Reading a nanobody interface on MraZ

A histidine on a helix of MraZ, a transcriptional regulator from Lentisphaerota, sits in the middle of the site covered by this nanobody. Glutamates, alanines and an arginine share the helix, and a short loop lies alongside. All structures and binding changes here are computed predictions, not measurements.

Target: MLFPGDIHITLDENRRLKLPSVVLSSYDQCGGREVVLHYWPEGSLGILPLHVWSQLYSAKGYDQAACLMDMHKRLEMQRFLQNTKRDEISAQGRLTIPVNLCACAGLVCGQEVVLTSSGQYLNAWNPQRLAEVMAHLEALDQQEREDVFAPVKPNQ

Starting nanobody: QVQLVESGGGLVQAGGSLRLSCAASGSTFSSLSIGWYRQAPGKQRDFLAVITSSGYTYYADSVKGRFTISRDNAKNTAYLQMNSLKVEDTAVYYCAAVDLSGGAKMYWGQGTQVTVSS

Here is the predicted structure of the unmutated complex.
């Protein structure tokens, strides 16, 4: 895996993340420091290398002429691109998060941010939101298949 | 220890609406995150929606736009408003709570049946 996860950093008072050397090395090995910031519906801020973003954008079909001529696809694309910004990680390893993306992702100046890995990029999370959302999204992963048909759980 | 009781299930015609309630006791409700899930006969239990202790909401794609999760901390209750119901929504609906303040324990309700008739 090129992107290690579970990295705890801080958003400073100027809305900047100072990325550790292991994170910078990951981006340097994966096409460099040009990135796209994208807010995901599950509540995190993605920090995607530009080429990863381009692959995602193409995989969605948004670069096809048929998407531009189909109203439903245009609206889907507009919603997908809402809260998206191209940027660059500085030579000193810093990345400034726009005010609107901090608001969407619940990132607070002076407070902790957790970086999680999606394999090809990192996601920045409010730590409490990460813990609460992931607990519910992963709730069924630990149940054995035979227990899925036993609906009564009065205490755990 | 948290106890959860679902209510508001029943029989409804396709296109109709139901509002499910999840009443919680045994812990400070404002510190809980609440999720809704469902299980149709012969199928795995599915995640539907979550509302965090801070009020942030997230929905599975299958119900986005039709279902709304909310909470009322004064009543120690979370809700799932289900609109434009389809026969495929027929299932037992469960709420679950996570309390991070004392550990990441997850508590489940006993479920309420929702049946959508054509």
């Amino acid at each position: 895996m090129l992107f290690p996860g579970d990295i705890h950093i801080t958003l400073d008072e100027n809305r900047r993340l100072k990325l550790p050397s292991v994170v910078l090395s990951s981006y340097d090995q994966c096409g460099g420091r040009e990135v796209v910031l994208h807010y995901w519906p599950e509540g995190s801020l993605g920090i995607l290398p530009l080429h990863v973003w381009s692959q995602l954008y193409s995989a969605k079909g948004y670069d096809q002429a048929a998407c531009l001529m189909d109203m439903h696809k245009r609206l889907e694309m507009q919603r997908f691109l809402q809260n998206t910004k191209r940027d660059e990680i500085s030579a000193q390893g810093r990345l400034t998060i726009p005010v609107n993306l901090c608001a969407c992702a619940g990132l607070v100046c002076g407070q902790e941010v957790v970086l999680t890995s999606s394999g090809q990029y990192l996601n920045a999370w409010n730590p409490q939101r990460l813990a609460e959302v992931m607990a519910h999204l992963e709730a069924l992963d630990q149940q054995e298949r035979e227990d899925v048909f036993a609906p009564v759980k009065p205490n755990q | 220890q948290v106890q959860l009781v679902e209510s508001g299930g029943g029989l409804v015609q396709a296109g109709g609406s139901l509002r499910l309630s999840c009443a919680a006791s045994g812990s400070t409700f404002s510190s809980l995150s609440i999720g809704w899930y469902r299980q149709a006969p012969g199928k795995q239990r599915d995640f539907l929606a979550v509302i965090t202790s801070s009020g942030y909401t997230y929905y599975a794609d299958s119900v986005k736009g039709r279902f709304t999760i909310s909470r009322d901390n004064a009543k120690n209750t979370a809700y799932l408003q289900m609109n434009s119901l389809k026969v495929e929504d027929t299932a037992v609906y469960y709420c679950a709570a996570v309390d991070l303040s004392g550990g990441a324990k997850m508590y489940w309700g006993q479920g309420t049946q929702v049946t959508v008739s054509s």

Numbering is sequential along each chain, with no antibody scheme. Swaps are always in the binder, and each mutant is built from and compared with the current lead, initially the starting nanobody.

Is it true that Val50 to Asn, Tyr58 to Met and Met106 to Leu would leave binding unaffected? No, predicted binding drops sharply, and no reliable pose emerges. In the lead, Val50 (CDR2) and Met106 (CDR3) rest against the target's central His136, while Tyr58 (CDR2) covers its Pro41, Glu42 and Leu137. Any of the swaps could be responsible.

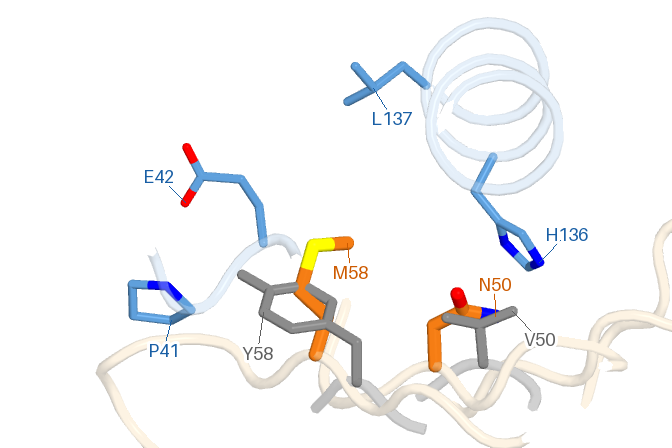
Tyr58 to Met and Val50 to Asn near target Pro41, Glu42, His136 and Leu137, with old side chains gray, new ones orange and target residues blue. Only one of the repeated predictions is pictured each time, with dashes for its possible hydrogen bonds; the text goes by what most predictions agree on, which may be fewer bonds.

Which direction does binding move with Tyr56 to Phe, Ala96 to Phe and Val98 to Pro? Steeply downward in the prediction, with the placement uncertain. Phe lacks the hydroxyl of Tyr56, a CDR2 residue that hydrogen-bonds to target Tyr39 and the backbone of Pro41 and Gly43. In CDR3, added bulk and a proline near target His136 may also interfere.

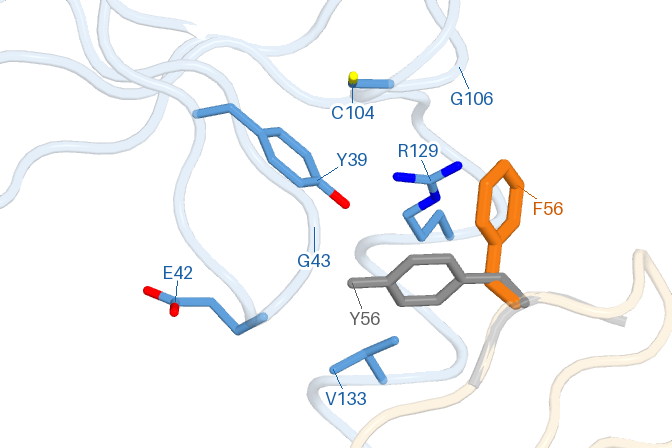
Tyr56 to Phe, overlaid on the lead's pose, near target Tyr39, Glu42 and Gly43.

Would Val50 to Ala, Ser53 to Ala and Tyr58 to Leu make the binder better? Probably not; modelled binding is far worse, without a dependable pose. Two nonpolar contacts shrink, and CDR2 loses the Ser53 hydroxyl that hydrogen-bonds to target Glu132.

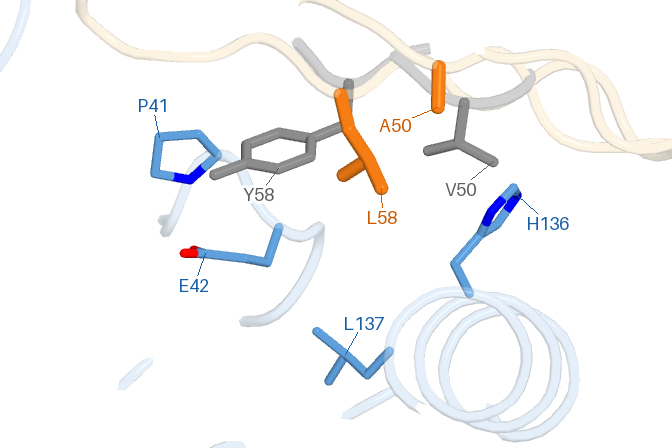
Tyr58 to Leu and Val50 to Ala near target Pro41, Glu42 and His136.

True or false: the mutant with Ser53 to Asn, Tyr58 to Asp and Leu100 to Phe binds less tightly than the current lead. True, it is predicted to bind much less tightly and cannot be placed with confidence. Asp58 would bring negative charge toward target Glu42, and Phe100 would enlarge a CDR3 contact with target Ala131 and Glu132. Either might hurt.

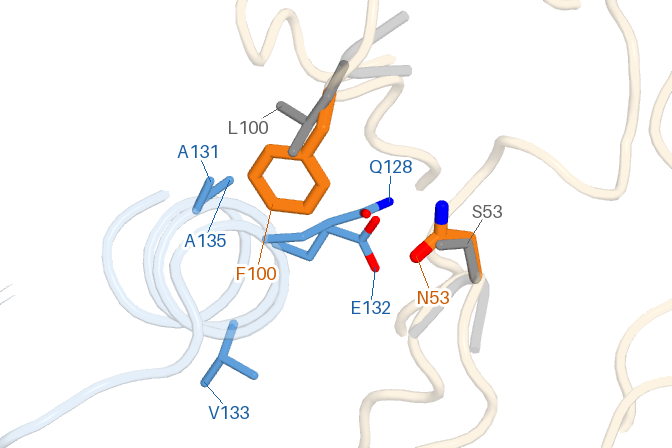
Leu100 to Phe and Ser53 to Asn, overlaid near target Ala131 and Glu132.

Does Tyr56 to Ala gain or lose affinity? It loses predicted affinity. Alanine only grazes the target's loop, giving up the tyrosine's hydrogen bonds and its packing on target Arg129 and Val133. A new bond from binder Ser54 to Arg129 apparently cannot compensate.

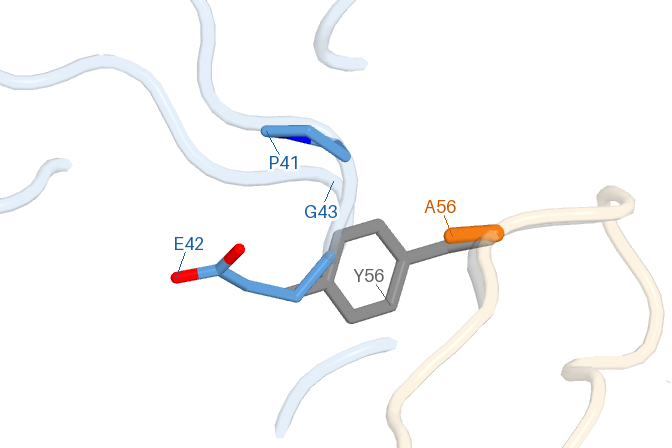
Tyr56 to Ala beside target Pro41, Glu42 and Gly43.

In terms of binding, is Tyr56 to His an improvement or a regression? A predicted improvement, and this mutant becomes the current lead. Histidine hydrogen-bonds to the backbone of target Glu42 and packs on Gly43 and Arg129. A compact polar ring may suit this spot, although it touches less than tyrosine did, so the contacts alone do not explain the gain.

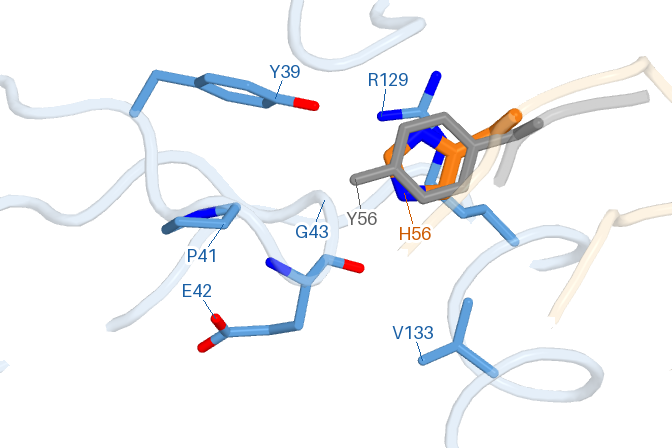
Tyr56 to His among target Tyr39, Glu42, Gly43 and Arg129.

Is it true that Gly35 to Tyr, His56 to Trp and Leu100 to Ala would leave binding unaffected? No, computed binding falls a long way, and no trustworthy pose remains. Gly35 in CDR1 just brushes target His136, so a ring there may not fit. Tryptophan could crowd the target's loop, and Ala100 offers less surface for packing.

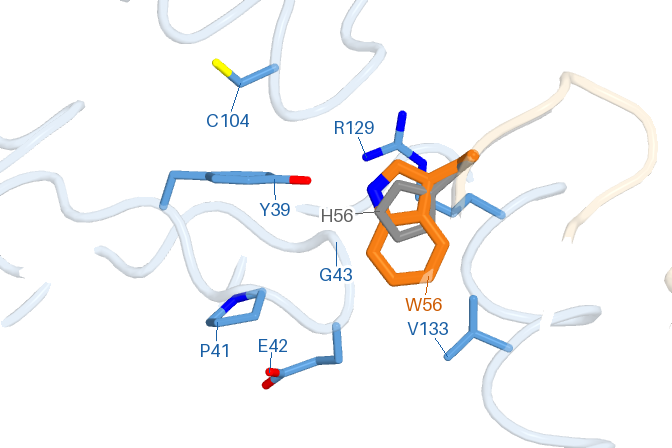
His56 to Trp, overlaid near target Tyr39, Glu42 and Arg129.

Which direction does binding move with Gly35 to Thr, Tyr58 to Asn and Met106 to Trp? Far downward, the model predicts, and it settles on no pose. The mutant removes the ring lying on the target's loop and adds bulk at two positions near target His136; these effects cannot be separated.

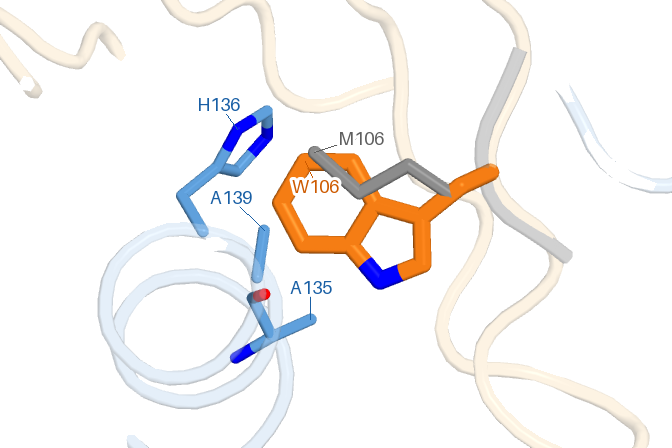
Met106 to Trp, overlaid near target Ala135, His136 and Ala139.

Would Ser53 to Thr, Ser54 to Asp and Met106 to Tyr make the binder better? Probably, yes; predicted binding rises, and all three carry forward. Thr53 keeps both hydrogen bonds to target Glu132 and adds packing. Asp54 forms a salt bridge with target Arg129, where serine had no steady partner. Tyr106 leaves target His136 and lies across Ala135, Ala139 and Gln142, where the small alanines leave room for a ring. Binder His56 also gains bonds to target Tyr39 and the Pro41 backbone, while packing on target Leu137 is lost. No single swap can claim the gain.

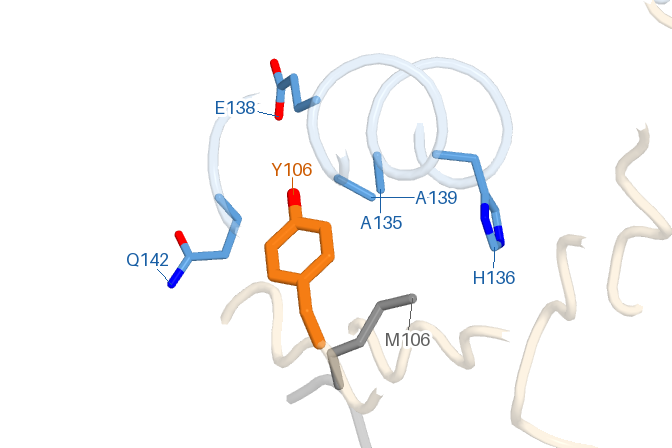
Met106 to Tyr beside target Ala135, Ala139 and Gln142.

True or false: the mutant with Val50 to Phe, Tyr58 to Arg and Tyr106 to Phe binds less tightly than the current lead. True, and by a wide predicted margin. Phe50 adds contact with target Val133, but Arg58 hardly reaches target Pro41 and Glu42, despite the glutamate's opposite charge. Phe106 loses target Gln142, and binder Ser33 trades a backbone hydrogen bond with target His136 for a bond to Glu132.

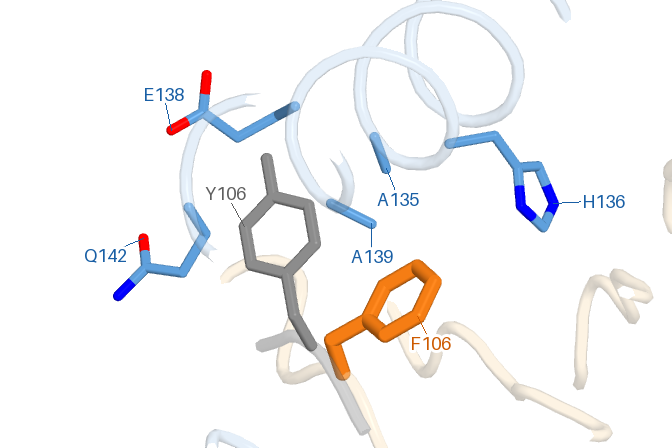
Tyr106 to Phe beside target Ala135, Ala139 and Gln142.

Does His56 to Leu gain or lose affinity? It loses affinity in the model. Leucine still packs on target Glu42, Gly43 and Arg129, but the hydrogen bonds to Tyr39 and the loop backbone disappear. With only one swap made, those bonds are the likely cause.

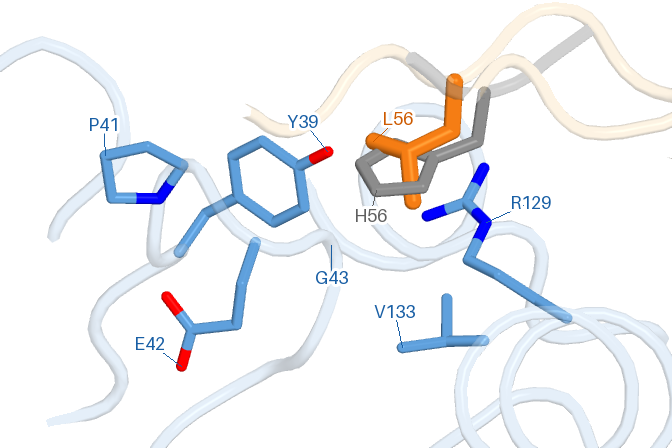
His56 to Leu among target Tyr39, Pro41, Glu42 and Arg129.

Is the mutant with Tyr58 to Asp, Val98 to Ile and Leu100 to Met an improvement or a regression? A large predicted regression, lacking a credible pose. The CDR3 swaps keep nonpolar side chains facing the target's helix, so suspicion falls on Asp58 near target Glu42, though it is not tested alone.

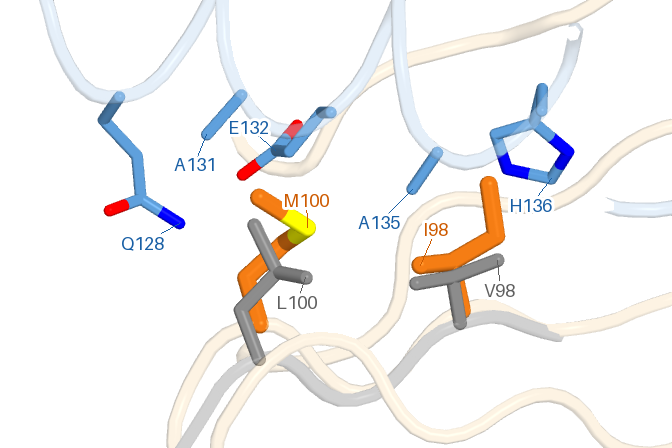
Leu100 to Met and Val98 to Ile, overlaid near target Ala131, Glu132, Ala135 and His136.

Is it true that Tyr58 to Phe, Leu100 to Val and Tyr106 to Val would leave binding unaffected? Yes, predicted binding is essentially unchanged, and the lead stays. Phe58 still covers target Pro41 and Glu42, suggesting that the ring matters more than the hydroxyl. Val100 keeps leucine's partners, Val106 holds only target Ala139, and binder Phe47 regains target Leu137.

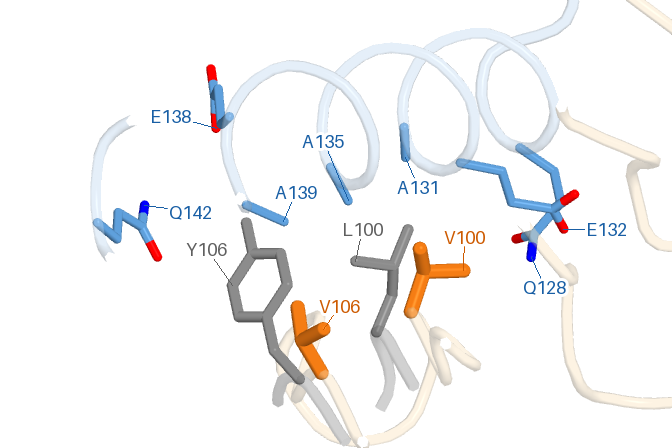
Leu100 to Val and Tyr106 to Val near target Ala131, Glu132 and Ala139.

Which direction does binding move with Gly35 to Asn, Asp54 to Ser and Tyr58 to Val? Sharply downward in the prediction. The nanobody adopts a different pose, without the salt bridge from position 54 to target Arg129. Binder Asn35 now bonds to target Gln55, binder Ser54 to target Asp63, and binder Val58 meets target Leu50 and His51.

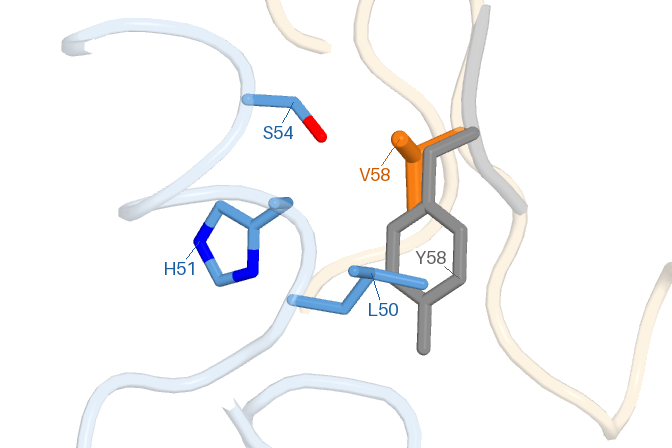
Tyr58 to Val, with the old binder laid onto the new pose, near target Leu50 and His51.

Would Thr52 to Asp, Tyr58 to Leu and Tyr106 to Ile make the binder better? Probably not; computed binding is much worse and the pose unresolved. Thr52 in CDR2 lies against target Glu132, which may repel an aspartate, and two packing rings are removed as well.

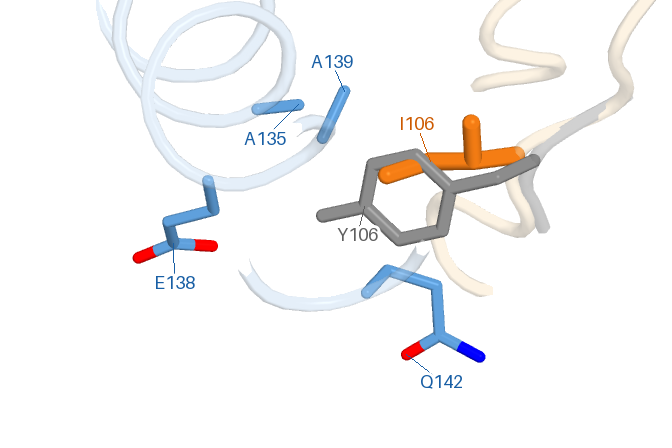
Tyr106 to Ile, overlaid near target Ala135, Ala139 and Gln142.

True or false: the mutant with Asp54 to Gln, His56 to Glu and Leu100 to His binds less tightly than the current lead. True, far less tightly by prediction, with no secure placement. Gln54 has no charge to pair with target Arg129, Glu56 would face target Glu42 and the loop's carbonyls, and His100 makes a nonpolar contact polar.

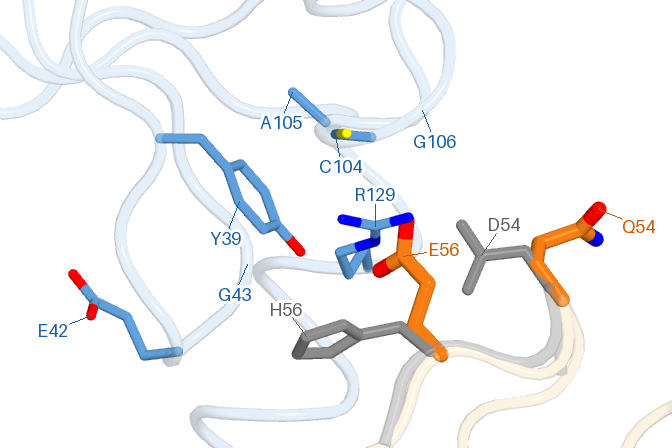
His56 to Glu and Asp54 to Gln, overlaid near target Tyr39, Glu42 and Arg129.

Does the mutant with Gly35 to Gln, Asp54 to Tyr and Thr57 to Tyr gain or lose affinity? It loses a great deal of predicted affinity, and its pose is doubtful. Tyr54 cannot make the salt bridge. Gly35 and Thr57 (CDR2) only skim target His136 and Pro41, respectively, and may lack room to grow.

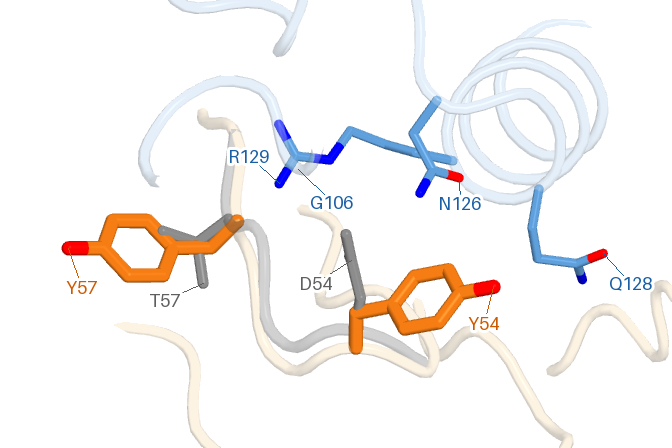
Asp54 to Tyr and Thr57 to Tyr, overlaid near target Gln128 and Arg129.

Is the mutant with Thr52 to Leu, His56 to Leu and Leu100 to Ile an improvement or a regression? A predicted improvement, and all three swaps are kept. Leu52 extends threonine's contact with target Glu132 to Arg129 and Val133, and Ile100 additionally reaches target Gln128. Leu56 gives up histidine's hydrogen bonds and touches only Arg129. Because that swap hurt alone, the gain probably comes from the other two or from the combination, perhaps through broader packing along the helix.

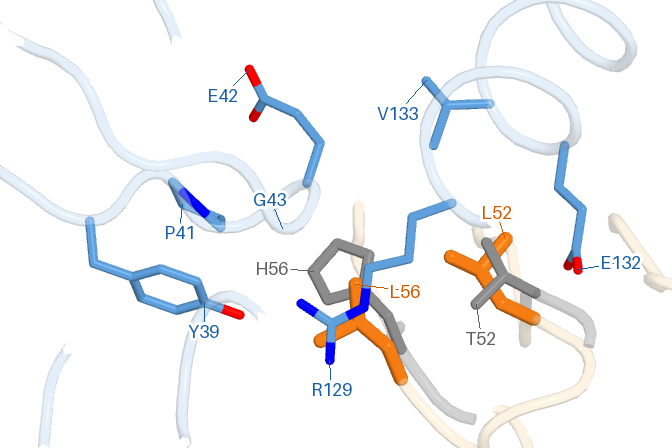
His56 to Leu and Thr52 to Leu near target Arg129, Glu132 and Val133.

This mutant is the best overall, with a confidently modelled interface and much stronger predicted binding than the start. It carries Leu52, Thr53, Asp54, Leu56, Ile100 and Tyr106.

Final nanobody: QVQLVESGGGLVQAGGSLRLSCAASGSTFSSLSIGWYRQAPGKQRDFLAVILTDGLTYYADSVKGRFTISRDNAKNTAYLQMNSLKVEDTAVYYCAAVDISGGAKYYWGQGTQVTVSS

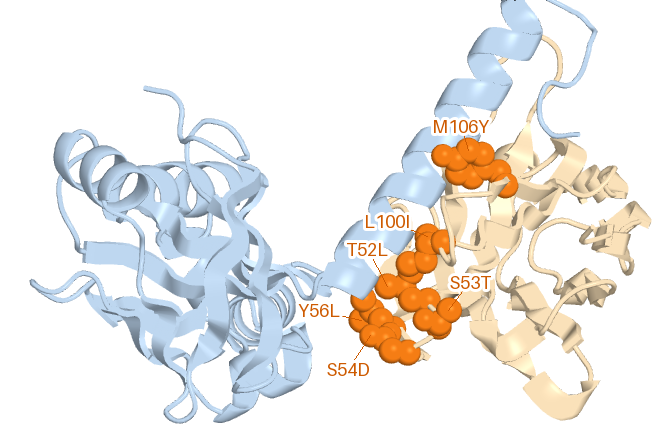
The final complex, with the target pale blue, the binder pale orange and side chains that differ from the start as orange spheres.

The predictions favor a binder that follows the target's helix. Target His136 takes hydrogen bonds from binder Ser33 and Tyr37, with valines 50 and 98 packed around it. Target Glu132 suits a small hydroxyl at binder position 53, and target Arg129 an aspartate at 54. Branched nonpolar side chains at 52 and 100 cover the helix nearby, while 106 accepts tyrosine or, alongside other swaps, valine. Position 56 depends on context: histidine does best among single swaps, yet leucine works with Leu52 and Ile100.

The predictions also favor keeping an aromatic ring at 58 and glycine at 35, and avoiding acidic side chains at 52, 56 and 58, near the target's glutamates. Those cautions come from mutants with several swaps, so they are less certain for any one position.